# Shaping a minibinder against lipoate–protein ligase

The starting design is an 88-residue minibinder that rests its second and third helices against loops and strands of lipoate–protein ligase.

Target sequence: MYYGEFKAPKGVIKVSLALTGGVISEIHLSGDFFMYPEEALDDLEQLLVGAKAERAELSKLIEHFYEQRQIQAPMLTPDCFVEAIMRAVRR

Starting design: SNYAAEAELERVAREIRGEVKGWEYPPLLMLHWSIQDEADAVEEKLEKDPGDIGLLMELELLEAMKEALRPSIMEQMRIRQENGEVNQ

Here is the predicted structure of the unmutated complex.
Amino acid sequence: MYYGEFKAPKGVIKVSLALTGGVISEIHLSGDFFMYPEEALDDLEQLLVGAKAERAELSKLIEHFYEQRQIQAPMLTPDCFVEAIMRAVRR
Amino acid sequence: SNYAAEAELERVAREIRGEVKGWEYPPLLMLHWSIQDEADAVEEKLEKDPGDIGLLMELELLEAMKEALRPSIMEQMRIRQENGEVNQ
Repeated sequence: MYYGEFKAPKGVIKVSLALTGGVISEIHLSGDFFMYPEEALDDLEQLLVGAKAERAELSKLIEHFYEQRQIQAPMLTPDCFVEAIMRAVRR
Repeated sequence: SNYAAEAELERVAREIRGEVKGWEYPPLLMLHWSIQDEADAVEEKLEKDPGDIGLLMELELLEAMKEALRPSIMEQMRIRQENGEVNQ
């Protein structure tokens, strides 16, 4: 299990994940922030399972997710999640 | 609750919910972050005095206020989405 944190301006994202061959096999996202719709965080976790733990792929997936689901997350951009995940895999 | 009485936690939760009745999204979010800033300041003081019961009690009350605000913020996010106001 890998762990990482990203301190956004008004909160923190915490990531716990497992990799198999550079691919996310398990991931849990938590922290102190707002995200709407209520189920969005769980849906994001499910989306990320099977993704390569690489900045470009993660950015594309999470940016698309934000657009398709009309995510509301004040002061919390897709890049905040990408940074938190990349910090987890580098540790 | 470890430090504040449950009745006081309920009182502050009830008071803040009443205070913000009818508030819109931006002032609700600003209030939440203001309470968070105060909680951060209390936590900073606790680094110097980790066993200060008064500071621990204050932190519990601030956290209860934030939790009491959360449903109002989530409701305003729902309203924004219904009104088509969510454009990144």

None of these binders was made or assayed, so all structures and binding effects are predictions.

Binder L29, H32, R70, I73 and M77 gather around target F34. On helix 2, W33 lies against target K10, P74 and M75, while D37 forms a salt bridge with that lysine. On helix 3, M74, M77, R78 and Q81 meet target Y36, and R80 hydrogen-bonds to target Q72. Each design is built from and compared with the best so far, called the parent.

## Both helices and the tail

When R78V is applied, binding is predicted to weaken, so the parent stays. Valine still touches target Y36, as the longer arginine does, and binder Q81 gains a hydrogen bond to target Q72. However, binder L29 loses contact with target F34, which may reflect a less favorable seating of the helices.

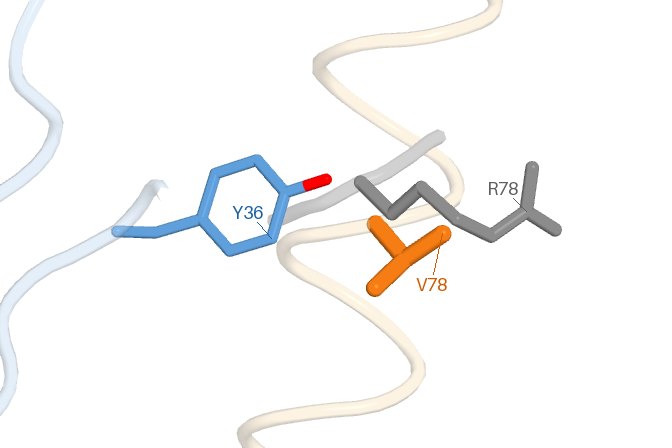
R78V beside target Y36, with the old side chain gray, the new one orange and the target residue blue. Only one of the repeated predictions is pictured each time, with dashes for its possible hydrogen bonds; the text follows the consensus of the predictions, so the two can differ.

Under Y25M, H32L, W33N and D37Q together, predicted affinity drops steeply, and the set is discarded. In the parent, Y25 grazes target P74, H32 meets target F34, and W33 and D37 engage target K10. The variant cannot be placed reliably. Losing the broad tryptophan ring and the salt bridge could explain this, though no replacement is isolated.

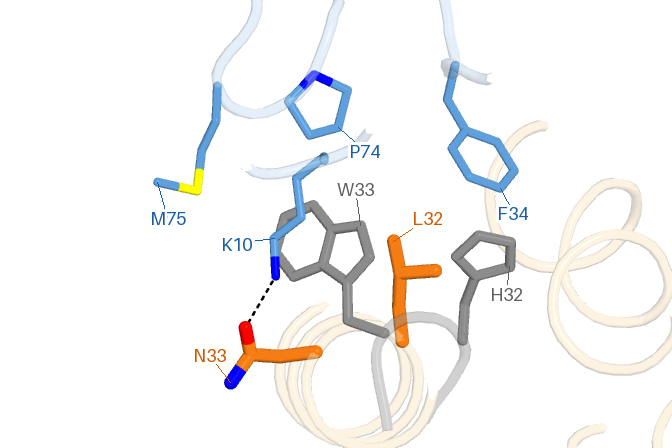
W33N and H32L with target K10, F34, P74 and M75.

Swapping in Q88E is expected to leave an about equally good binder, and the parent is retained. The terminal glutamine only brushes target E67, and glutamate finds no lasting partner, so little seems to be at stake.

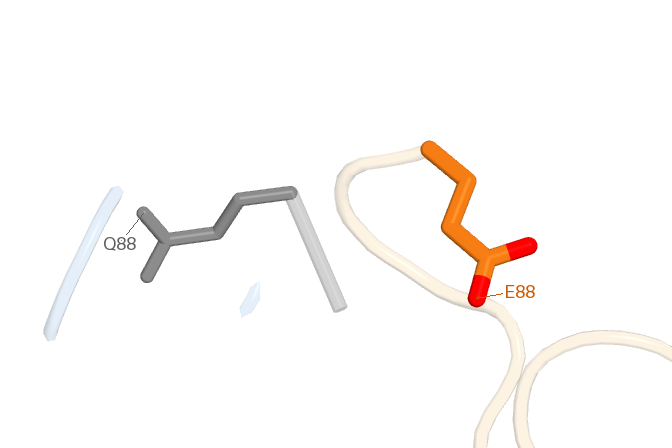
Q88E, with the old binder overlaid on the new pose and no target residue near enough to draw.

## Helix 3 against target F34

With I73V applied, modelled binding strengthens greatly, and this design becomes the parent. Both side chains rest on target F34, but valine is one carbon smaller. Binder Q81 also gains a hydrogen bond to target Q72. That bond appears with R78V too, so it is unlikely to be the whole explanation; the smaller residue may let the helix settle more comfortably.

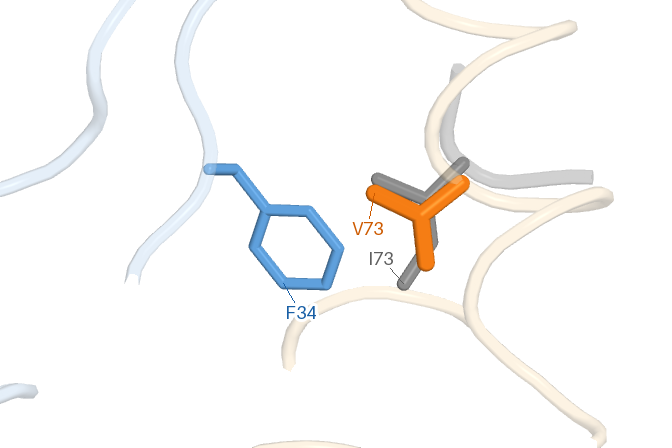
I73V beside target F34.

Under M77Y, computed affinity falls sharply, so methionine stays. M77 fits among target F34, Y36, Q72 and P74, with a backbone hydrogen bond to that glutamine. The tyrosine variant has no dependable bound arrangement, suggesting that a rigid ring cannot fit where the flexible chain does.

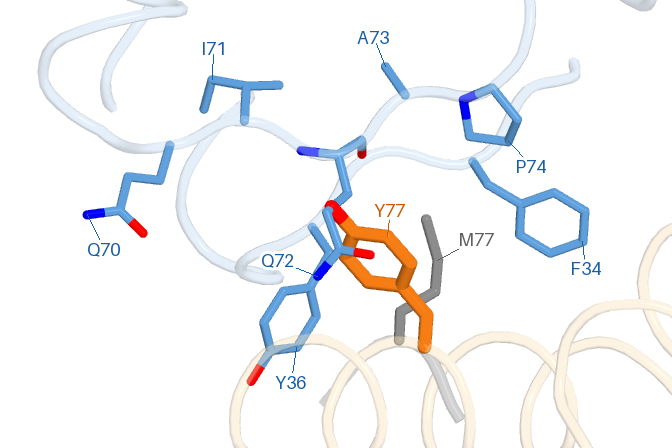
M77Y overlaid on the parent's pose, among target residues including F34, Y36, Q72 and P74.

## Polar contacts and their neighbors

Swapping in D40Q leaves predicted binding about the same, and the replacement is not kept. A salt bridge to target K7 gives way to a glancing touch. That charge pair seems to add little, as is common when water competes for both partners.

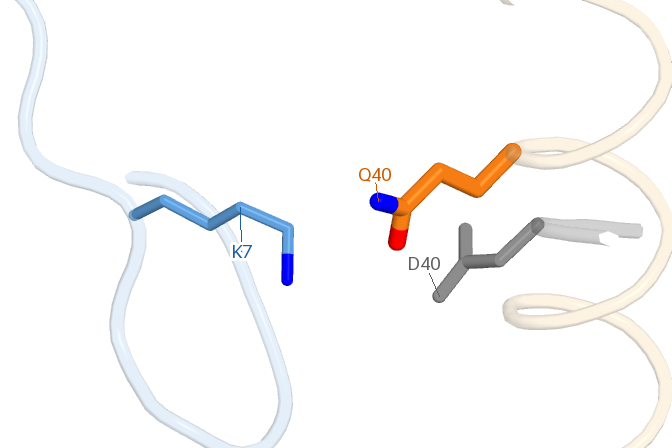
D40Q beside target K7.

When D40Q, R70L, Q81A and Q88K are combined, binding is expected to weaken greatly, and the parent stands. No convincing complex emerges. Leucine cannot reproduce R70's hydrogen bond to the backbone of target F33, nor alanine Q81's bonds to target Q70 and Q72. These are likelier causes than D40Q, tolerated alone, or the change at the loosely touching binder Q88.

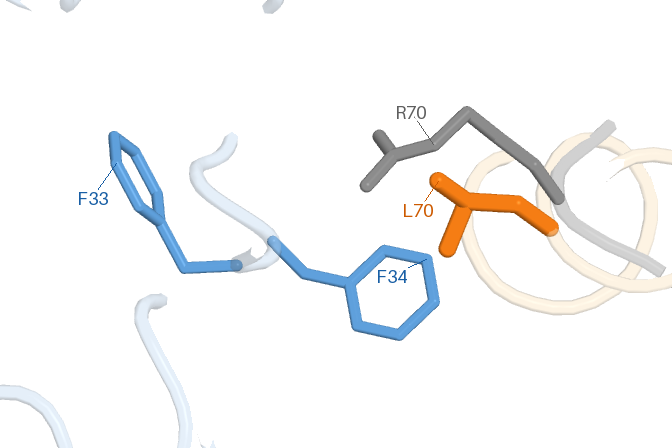
R70L overlaid on the parent's pose, with target F33 and F34.

Under Y25R, Q36R, D40E and Q88E, modelled affinity moves far downward, and none is carried forward. Binder Y25, Q36 and Q88 only skim the target, while D40 pairs with target K7. These modest contacts do not explain why the variant lacks a reliable pose, although an arginine near target K7 and K10 might be repelled.

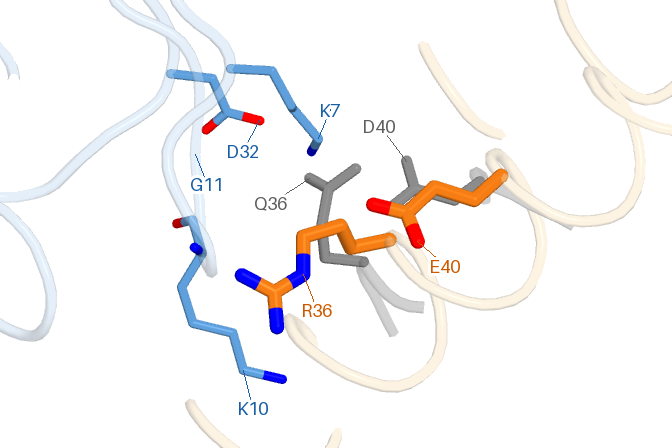
Q36R and D40E overlaid on the parent's pose, with target K7, K10, G11 and D32.

Swapping in W33E, Q36R, R70S and V73A gives a much weaker predicted binder, which is set aside. Its position on the target is uncertain. The set removes the tryptophan covering target K10, P74 and M75 and shrinks side chains lining target F34, so lost packing is a plausible shared cause.

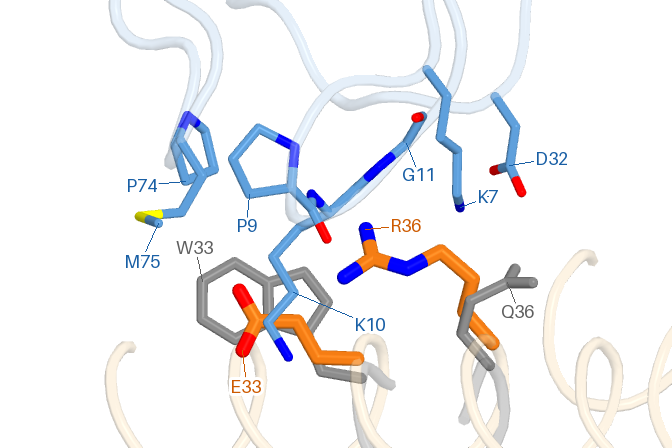
W33E and Q36R overlaid on the parent's pose, near target K7, K10, D32, P74 and M75.

With D40A, R70M, R80Q and Q81A applied, computed binding weakens severely, and the parent remains. The original side chains make polar contacts with target K7, the F33 backbone, Q70 and Q72. The variant has no trustworthy placement, perhaps because so much of that network is disturbed at once.

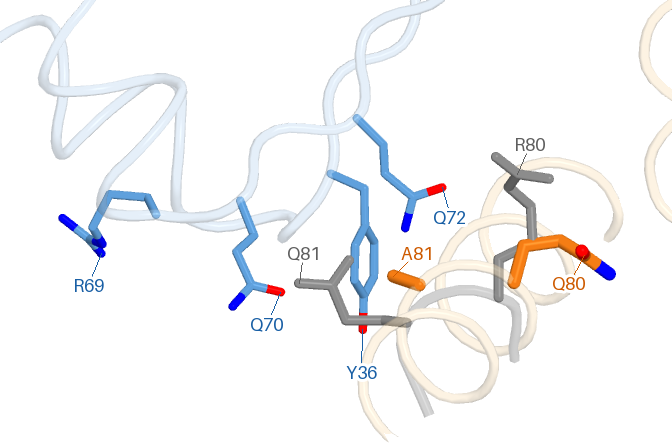
Q81A and R80Q overlaid on the parent's pose, with target Y36, R69, Q70 and Q72.

## The target's strands and adjoining loops

Under Q36Y, predicted affinity moves upward, making this the parent. Glutamine scarcely reaches target D32, whereas tyrosine lies against target K10 and G11 and hydrogen-bonds to target K7 and the G11 backbone. Binder D37 also regains its starting salt bridge with target K10. These gains apparently outweigh a new approach of like charges, binder E63 and target D32.

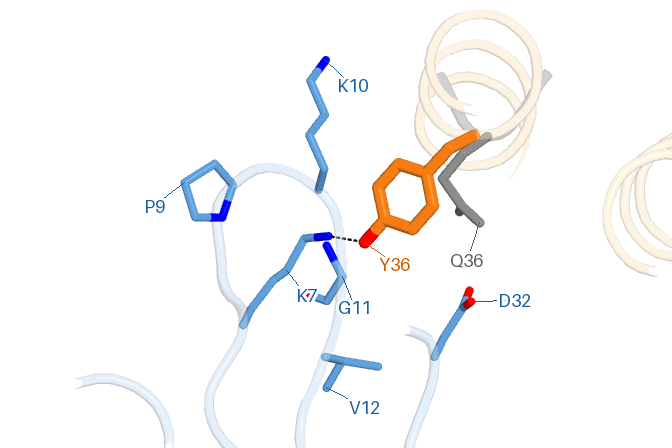
Binder Q36Y among target K7, K10, G11 and D32.

Swapping in R70Y is expected to leave a far weaker binder, so arginine is kept. R70 both leans on target F34 and hydrogen-bonds to the target F33 backbone. No credible pose is found with tyrosine, whose stiff ring probably cannot serve both roles.

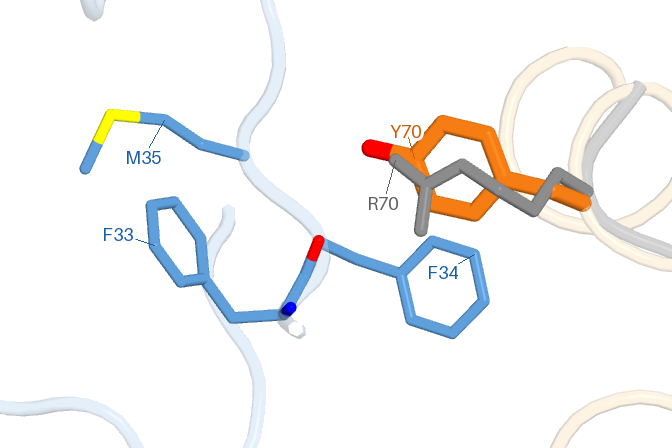
R70Y overlaid on the parent's pose, with target F33, F34 and M35.

When H32R is applied, modelled binding weakens drastically, and the design is dropped. Histidine sits against target F34, while the arginine variant cannot be positioned with confidence. A long, charged chain may be a poor substitute for a ring beside this phenylalanine.

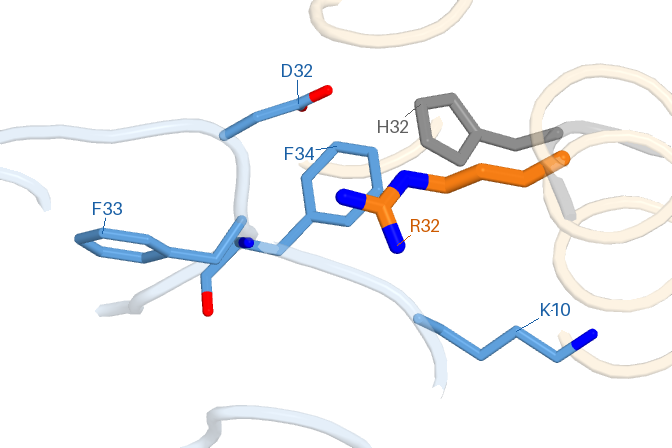
H32R overlaid on the parent's pose, with target K10, D32, F33 and F34.

Under H32Y, computed affinity rises, and this design takes over as parent. Tyrosine keeps a ring against target F34 and adds a hydrogen bond to target D32, which now also forms a salt bridge with binder R70. Taken with H32R, this suggests that the position favors an aromatic ring with a polar tip over a positive charge.

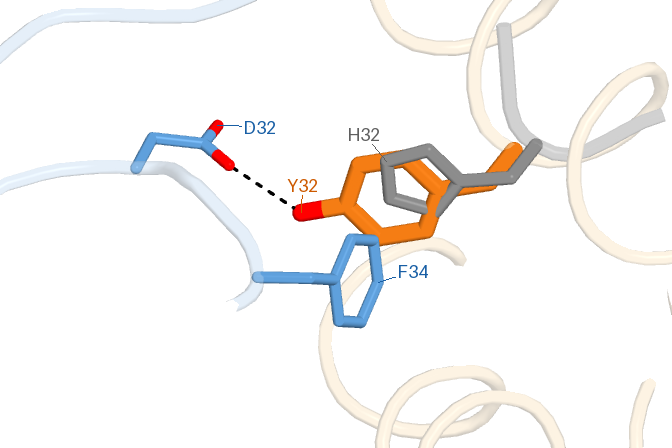
Binder H32Y with target D32 and F34.

Swapping in R70I leaves a much poorer predicted binder, and the parent holds. Isoleucine still touches target F34, but the salt bridge to target D32 and the bond to the target F33 backbone vanish. Binder Y32 also loses its hydrogen bond to target D32. Although binder E63 no longer crowds that aspartate, packing alone appears unable to replace arginine's polar contacts.

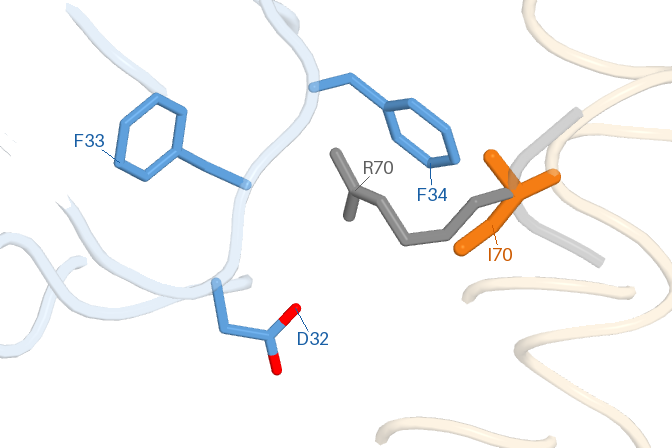
R70I with target D32, F33 and F34.

When P26Q, M30N, Y36M and V86A are applied together, binding is predicted to strengthen, and all are kept. Binder M36 preserves the packing against target K10, G11 and D32 but gives up tyrosine's hydrogen bonds. Binder positions 26 and 30 have no stable target contact before or after, and A86 touches target Q72 as valine does.

Elsewhere, binder Y32 now rests against target D32, binder E63 no longer sits near that like charge, and binder D37 loses its bridge to target K10. Closer packing and less repulsion may outweigh the lost bonds, but no single replacement can take the credit.

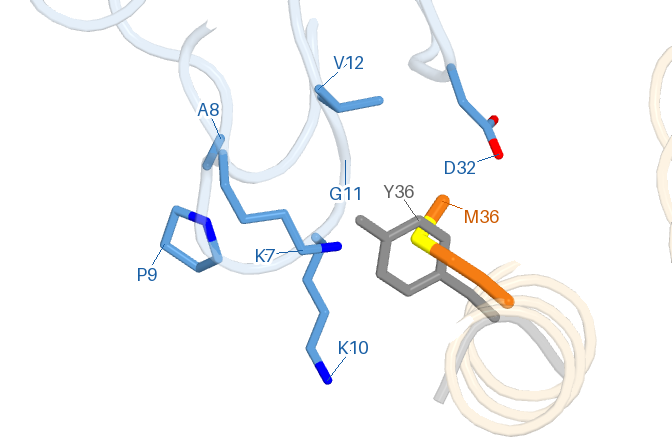
Binder Y36M among target K7, K10, G11 and D32.

## The interface as a whole

This last design is the best overall, with a confidently modelled interface and far better predicted binding than the start. Relative to the start, it carries P26Q, M30N, H32Y, Q36M, I73V and V86A.

Final design: SNYAAEAELERVAREIRGEVKGWEYQPLLNLYWSIMDEADAVEEKLEKDPGDIGLLMELELLEAMKEALRPSVMEQMRIRQENGEANQ

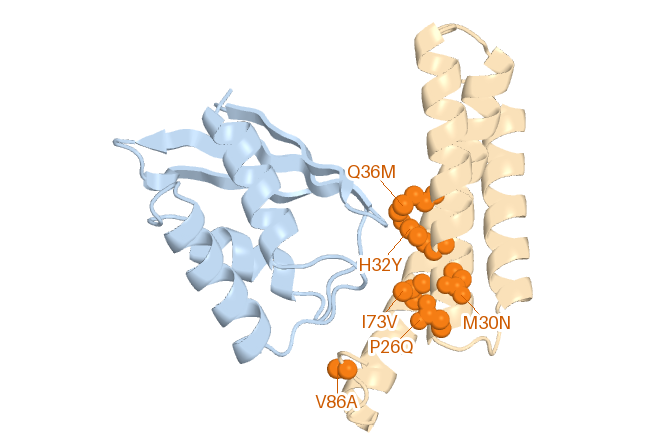
The final complex, with the target pale blue, the binder pale orange and side chains that differ from the start as orange spheres.

The predictions favor a close fit around target F34: tyrosine at binder position 32, compact valine at 73 and flexible methionine at 77, alongside L29. They strongly favor arginine at binder position 70, which links target D32, the F33 backbone and F34. Binder K66 also pairs with target D32, though it is never varied. Binder position 36 seems to suit a sizable uncharged side chain, such as tyrosine or methionine, lying over target K10 and G11.

The favored designs also retain binder W33 over target K10, P74 and M75, binder R78 against target Y36, and the hydrogen-bonding R80 and Q81 near target Q72. The evidence for W33, R80 and Q81 comes only from combined replacements. Binder positions 40 and 88 tolerate the mild changes tried singly. On the binder, the predictions argue against arginine at 32, tyrosine at 77, valine at 78 and trading away the arginine at 70.